The target is bacterial holo-[acyl-carrier-protein] synthase.

Target sequence: MSTVLGLGLDVVDLARFARVHARHGARLERRLCGETPLRALSGAARSTHLAGLFAAQEAVLKALGTGWAEGLSPRQVVITHDPSGAPRVALTGAARERAARLGATRIHLSITHDRGVAAAVAILEGEPA

Starting nanobody, numbered sequentially along the chain: QVQLVESGGGSVQAGGSLRLSCAASGSILDFATLAWFRQAPGKGREGVAVIRFRPDVRDAVKGRFTISQDNAKNTLYLQMNSLKPEDTAMYYCAASDDIDLDAFLTSPEKYQYWGQGTQVTVSS

Predicted starting complex, target first:
């Protein structure tokens, strides 16, 4: 019998994100995404997309119950999109280990951006270990 | 060269409130991470609150402390409510260009820029 194990919500300021992205470029992209290929976007659209991915990563980490716990990072939450555009989540490293200890079997994710922010909500579902 | 200057510290009775300010000589939007740390006598520096792309706080002060920024005034704030004697410490504003997103509340060595600190004293 599956239950909600955690819920996370995150909001990212697009202006601050865009300035940090402009300053650090590919280094920031690599820190958030590692070697995972990004969609073919440029300019402001690329920054906004990355802010959405970051909000999603943060929401998932919050749903794991600790927020900024040592050893957890957004890069451990890999966000991809299927052909329909729906986001998919895979966990690595400490994030995967924590999800397993919690008994998580599914992660539900929604991402949006509007009015200067990117926002994401994540719901962790499974059976308590 | 970036300079950070804290203000707003002082003495207050338990249950009271204080608002700390940190003025920066450069744009606060240019830093990857802004944070407040505190250090009680005989203890190491302890992260209290951080703002990277959004604010967050350490669990021990969650619900009582709020980190925020005012981009127009180029100022970082720490609103401290329901103060307790254990909150007595020197409070520091810190900034980092390091975009590593791990352990920023527990890793003061990742911060390149520090203010001189402002004392907060909470009496019972």
């Amino acid at each position: 019998m599956s239950t909600v194990l955690g819920l996370g919500l995150d909001v990212v300021d697009l202006a601050r994100f865009a300035r940090v992205h402009a300053r650090h470029g590919a280094r920031l992209e690599r820190r958030l995404c590692g070697e995972t290929p990004l969609r073919a976007l440029s300019g402001a659209a690329r920054s906004t997309h990355l802010a959405g991915l970051f909000a999603a990563q943060e929401a998932v980490l919050k749903a794991l119950g600790t927020g900024w716990a040592e050893g957890l990072s957004p890069r451990q939450v890999v966000i991809t999109h299927d052909p329909s555009g729906a986001p998919r989540v895979a966990l690595t490293g400490a994030a995967r280990e924590r999800a397993a200890r919690l008994g998580a079997t599914r992660i539900h994710l929604s991402i949006t951006h509007d009015r200067g922010v990117a926002a994401a909500v994540a719901i962790l579902e499974g059976e308590p270990a | 060269q970036v300079q950070l200057v804290e203000s707003g510290g002082g003495s207050v009775q338990a249950g009271g409130s204080l608002r700390l300010s940190c003025a920066a000589s450069g744009s606060i939007l240019d830093f990857a991470t802004l944070a407040w740390f505190r250090q009680a006598p005989g203890k190491g520096r302890e992260g209290v609150a951080v703002i990277r792309f959004r604010p967050d706080v350490r669990d021990a002060v969650k619900g009582r402390f709020t980190i925020s920024q005012d981009n127009a005034k180029n100022t970082l704030y720490l609103q401290m409510n329901s103060l307790k004697p254990e909150d007595t410490a020197m409070y520091y504003c810190a900034a980092s260009d390091d975009i590593d997103l791990d352990a920023f509340l527990t890793s003061p060595e990742k911060y390149q820029y520090w203010g001189q600190g402002t004392q907060v004293t909470v009496s019972s």

Nothing here was measured: every structure and outcome is a computed prediction.

The first variant, L29D+F53Y+D100E, changes a residue in each of the nanobody's three CDR loops. The starting design has no reliable pose, so the old residues have no assignable contacts. The variant ranks lower. It cannot be placed either, leaving no structural explanation.

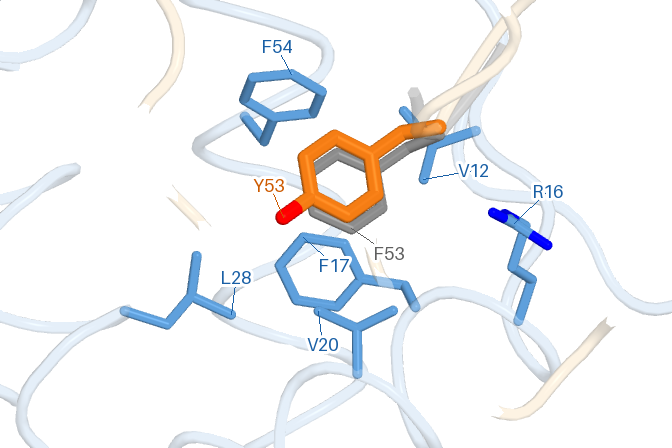
F53Y near target Val12, Phe17 and Phe54, with the old side chain gray, the new one orange and target residues blue. Dashes in these pictures mark polar contacts in a single prediction; the text counts only contacts that most of the models share.

D56Q+I99P+F104P alters CDR2 and CDR3 of the same unplaced design. Predicted affinity increases, and this becomes the incumbent. A pose emerges: Gln56 hydrogen-bonds to the target's Trp68, Pro104 rests on that tryptophan, and Pro99 lies against target His24 and Arg27. The prolines may stiffen CDR3, though no mutation can be credited alone.

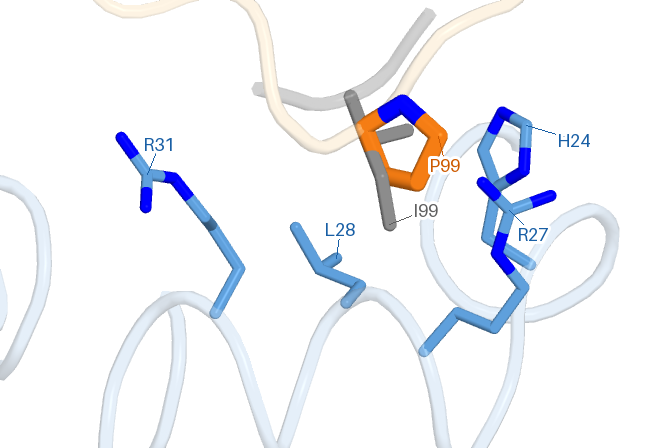
I99P with target His24, Arg27, Leu28 and Arg31.

R52F replaces a CDR2 arginine that makes a backbone hydrogen bond with target Arg16. The result is a far better predicted binder and is carried forward. Phe52 nestles against the target's Val20, Phe54 and Trp68. Binder Asp30 gains salt bridges to target Arg16 and Arg19, while binder Arg54 loses one to Asp10. A greasy patch bordered by arginines probably suits an aromatic ring much better than another positive charge.

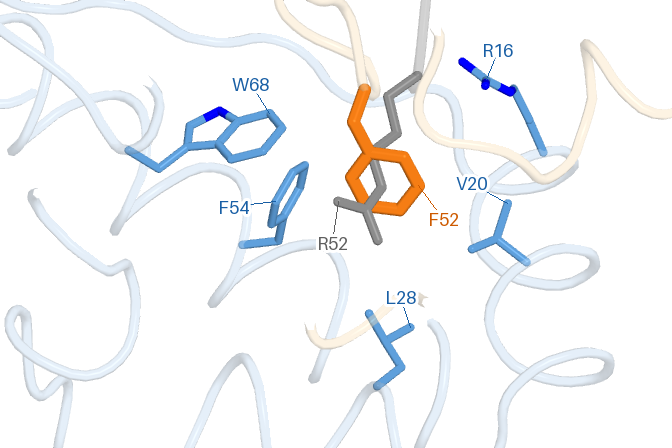
R52F with target Arg16, Val20, Phe54 and Trp68.

In F31E+R54N+D59L+D97F, the outgoing Phe31 leans on target Arg19 and Arg23, Arg54 and Asp97 pair with target Glu58 and Arg23, and Asp59 sits near the like-charged Glu70. Predicted affinity decreases sharply. Glu31 now pairs with Arg23, and Asn54 hydrogen-bonds to target Asp10, Glu58 and Lys62. These contacts apparently cannot make up for the lost ring and original salt bridges.

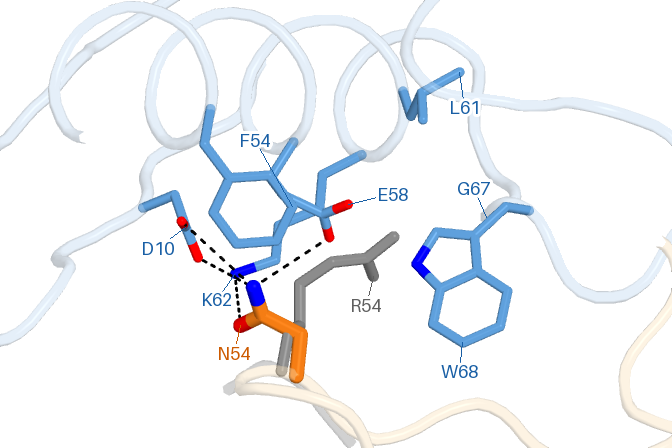
R54N with target Asp10, Glu58 and Lys62.

D59S+D97N+L101W changes those same two aspartates, along with a CDR3 leucine that has a backbone hydrogen bond with target Arg31. It ranks much lower, with no dependable pose. Losing the charge facing Arg23 could be responsible, as could the tryptophan's bulk.

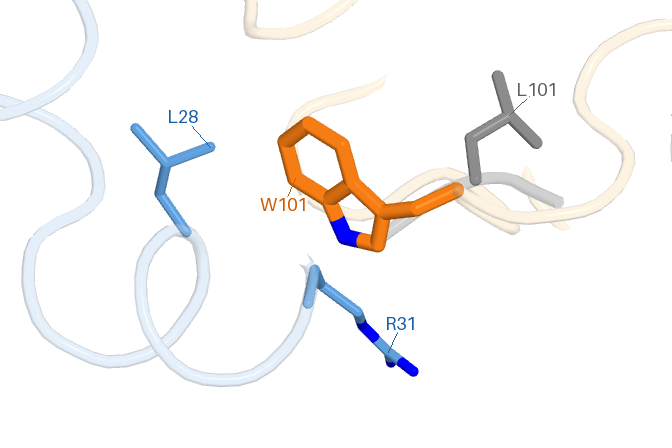
L101W with target Leu28 and Arg31.

Next comes D30E+D98W+P99D. Asp30 bridges target Arg16 and Arg19, Asp98 grazes Arg27, and Pro99 fits against His24, Arg27 and Leu28. Predicted affinity is far lower, and the model cannot settle on a pose. Burying an aspartate where proline packed may be costly, but the three changes are inseparable.

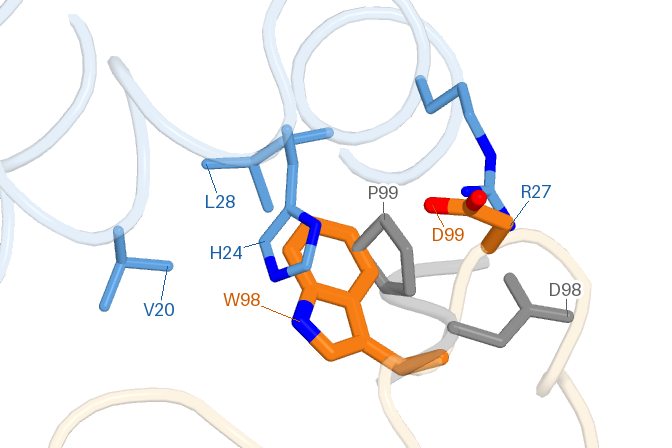
P99D and D98W, laid onto the earlier design's pose, with target His24, Arg27 and Leu28.

R54E+P99L+P104F reverses the charge paired with target Glu58 and replaces the prolines touching His24 and Trp68. This is a much poorer predicted binder, without a credible pose. Glu54 would face another acid, and CDR3 may lose its shape.

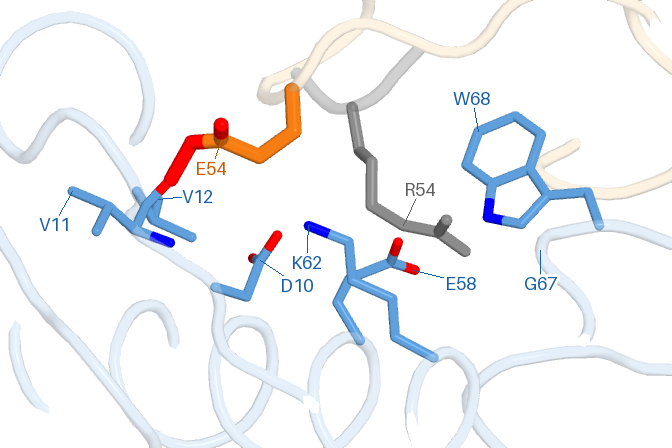
R54E with target Asp10, Glu58 and Lys62.

L29Y+F31E+L105I involves a leucine brushing target Arg16, the phenylalanine on Arg19 and Arg23, and a leucine on Ala69. The variant ranks far below the incumbent. Tyr29 and Ile105 find no lasting partner, while Glu31 again pairs with Arg23. Both variants carrying F31E fare badly, suggesting that packing along these arginines is worth more than an added charge.

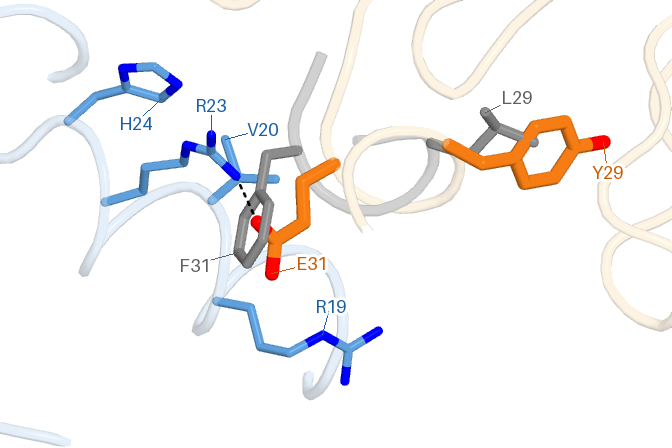
F31E and L29Y with target Arg19, Val20, Arg23 and His24.

F53E changes only the CDR2 ring surrounded by the target's Val12, Arg16, Phe17, Val20 and Phe54. Predicted affinity decreases steeply, and no trustworthy pose remains. Despite the nearby arginine, this pocket is mostly hydrophobic, and a carboxylate would likely pay heavily to shed its water there.

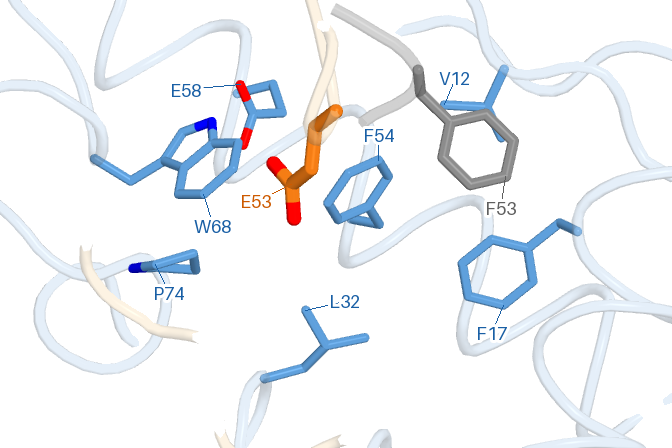
F53E, laid onto the earlier design's pose, with target Val12, Phe17 and Phe54.

In V50R+R58N+P99Q+L105D, the old residues touch target Trp68, Glu70 (lightly), the His24 to Leu28 stretch, and Ala69, respectively. Predicted affinity is lower. Arg50 and Asp105 both contact Trp68, but Gln99 keeps only His24. Reduced packing and charges placed against a hydrophobic loop are plausible causes.

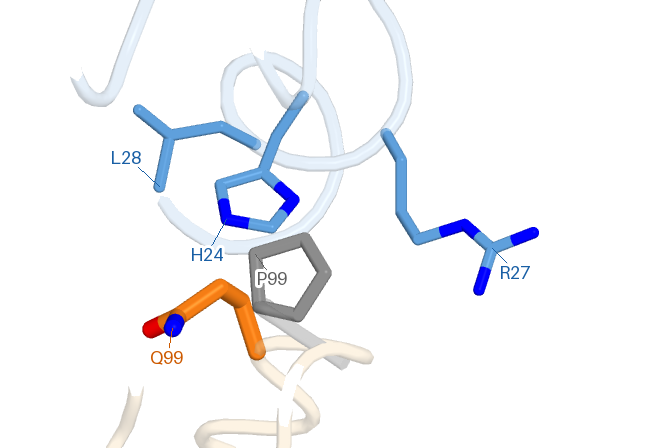
P99Q with target His24, Arg27 and Leu28.

T33I swaps a CDR1 threonine that rests on target Trp68. It ranks higher and becomes the incumbent. Ile33 touches the same ring, while binder Arg54 and Leu101 gain hydrogen bonds involving backbone atoms, with target Thr66 and Trp68 respectively. The larger nonpolar side chain probably seats that loop more snugly.

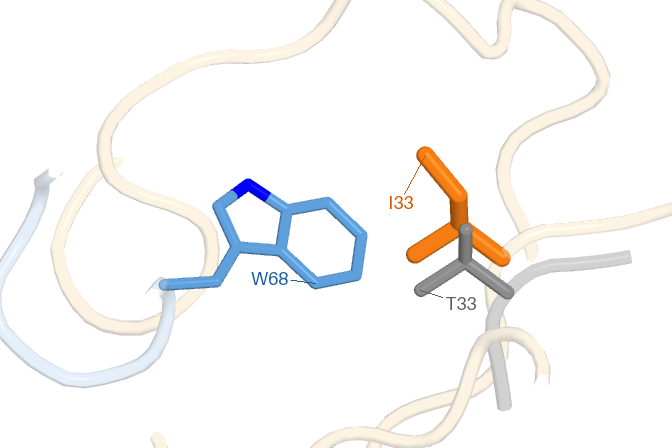
T33I with target Trp68.

F31Y+F52V+D97S alters the ring on target Arg19 and Arg23, the ring now on Val20, Leu28 and Trp68, and the aspartate paired with Arg23. Predicted affinity is much lower, and the pose becomes uncertain. Valine may be too small to fill Phe52's space, although the other mutations could contribute.

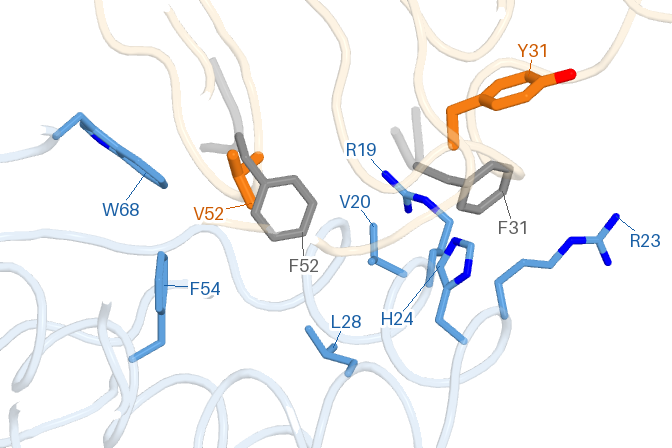
F52V and F31Y with target Val20, Arg23, Leu28 and Trp68.

F53Y returns on its own, adding a hydroxyl to the ring enclosed by target Val12, Phe17, Val20 and Phe54. It is a far poorer predicted binder that cannot be reliably docked. Together with F53E, this suggests a close-fitting pocket with little tolerance for polar atoms.

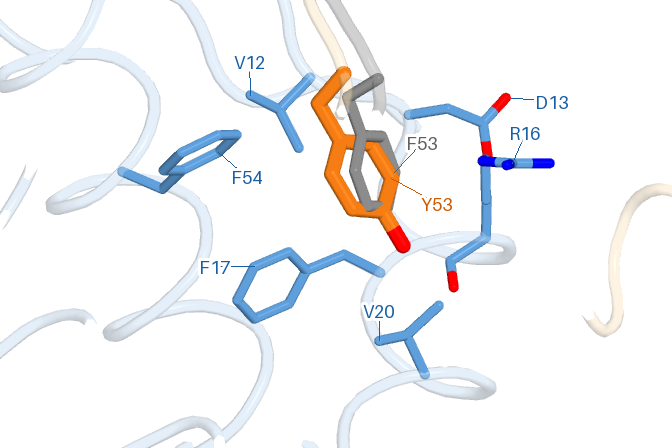
F53Y with target Val12, Phe17, Val20 and Phe54.

F31Y+F52T+D100N+L101F revisits the rings on target Arg23 and Trp68. It also replaces Asp100, paired with target Arg30 and Arg75, and Leu101, which has backbone hydrogen bonds with Arg31 and Trp68. Predicted affinity decreases greatly. The pose shifts: Phe101 reaches target Leu28, Leu32, Phe54 and Pro74, but Thr52 makes only a backbone hydrogen bond with Arg16, and several salt bridges vanish. Again, shrinking position 52 is a likely contributor.

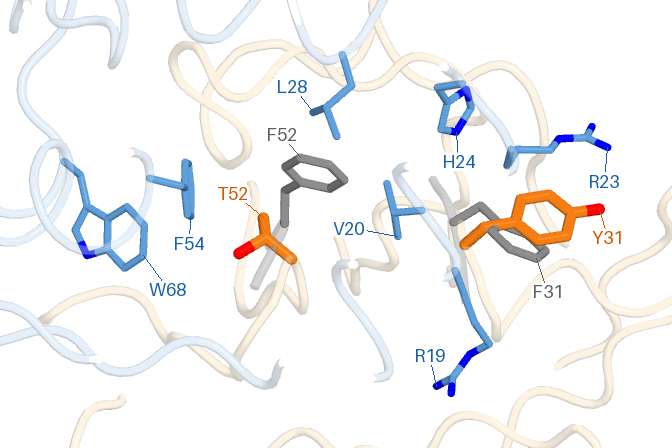
F31Y and F52T with target Val20, Arg23, Leu28 and Trp68.

V57Y+L101F+D102S+L105F changes Leu101 again, along with a valine and a leucine beside target Ala69 and an aspartate paired with Arg31 and Arg75. Predicted affinity is higher, and all four mutations are kept. Phe101 tucks against target Arg31, Leu32, Trp68 and Pro74, Phe105 stays on Ala69, Tyr57 skims Glu70, and Ser102 has no steady partner. Binder Asp98 and Asp100 take over the pairing with Arg31. Phe101's packing may help, now with Phe52 still present, but its share is not isolated.

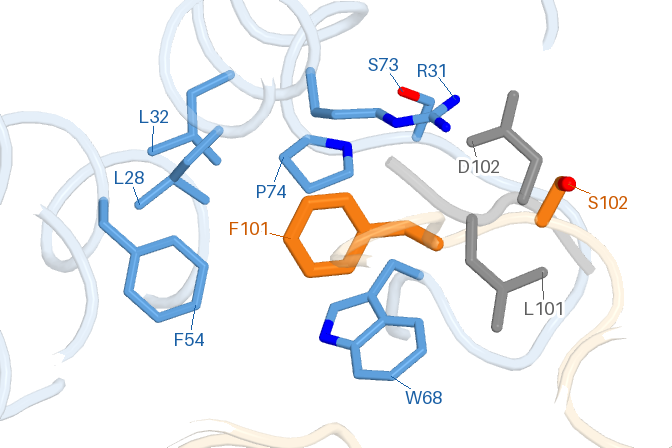
L101F and D102S with target Arg31, Leu32, Trp68 and Pro74.

F101Y adds a hydroxyl to that ring among target Arg31, Leu32, Trp68 and Pro74. The variant ranks lower. Tyr101 retains only Trp68 and Pro74, and binder Ile33 slips off Trp68. The polar tip probably keeps the ring from settling against Leu32.

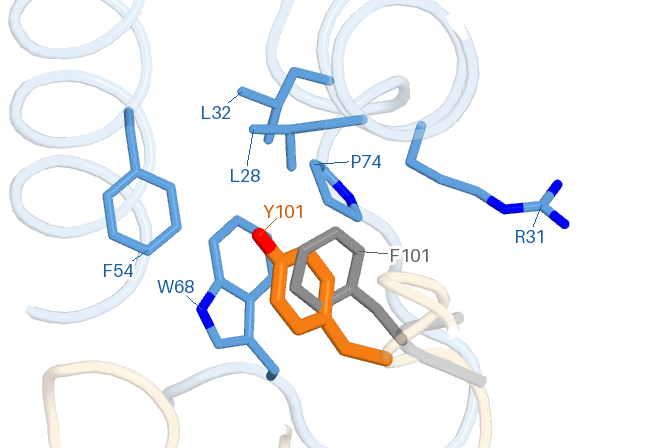
F101Y with target Arg31, Leu32, Trp68 and Pro74.

P99W puts a large ring in place of the proline on target His24, Arg27 and Leu28. Predicted affinity decreases. Trp99 gives up that packing for contact with Trp68 and a backbone hydrogen bond with Arg31, while binder Arg54 and Gln56 lose hydrogen bonds to the target's backbone. The compact proline seems to fit this helix better.

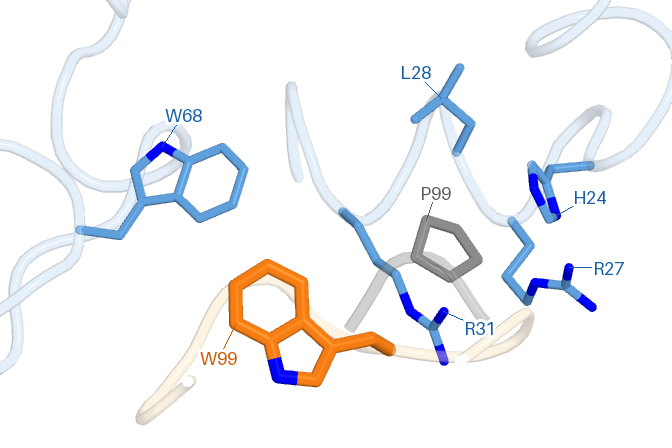
P99W with target His24, Arg27, Leu28 and Trp68.

The best design overall carries T33I+R52F+D56Q+V57Y+I99P+L101F+D102S+F104P+L105F. It ranks far higher than the start and has a confidently predicted interface.

Final sequence: QVQLVESGGGSVQAGGSLRLSCAASGSILDFAILAWFRQAPGKGREGVAVIFFRPQYRDAVKGRFTISQDNAKNTLYLQMNSLKPEDTAMYYCAASDDPDFSAPFTSPEKYQYWGQGTQVTVSS

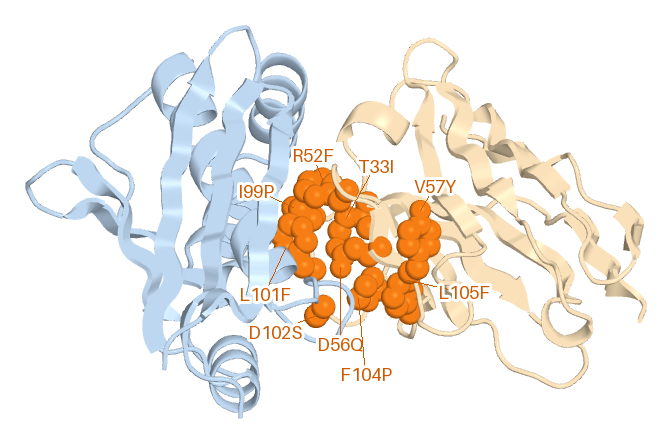
The final complex, with the target pale blue, the binder pale orange and side chains that differ from the start as orange spheres.

Against this target, the predictions favor a hydrophobic center with a charged rim. Binder positions 52, 53 and 101 do best as phenylalanine, covering the surface formed by target Val12, Phe17, Val20, Leu32, Phe54, Trp68 and Pro74. Trp68 is the hub, also contacted by binder Ile33, Val50, Gln56 and Pro104. Position 99 favors a compact proline against target His24, Arg27 and Leu28.

The evidence for the rim is softer, since its mutations came in groups. The favored design keeps aspartates at 30, 97, 98 and 100 facing target arginines, Phe31 lying along Arg19 and Arg23, and Arg54 paired with target Glu58. The predictions argue against charge at 52 or 53, a hydroxyl on the rings at 53 or 101, tryptophan at 99 and, more tentatively, small side chains at 52.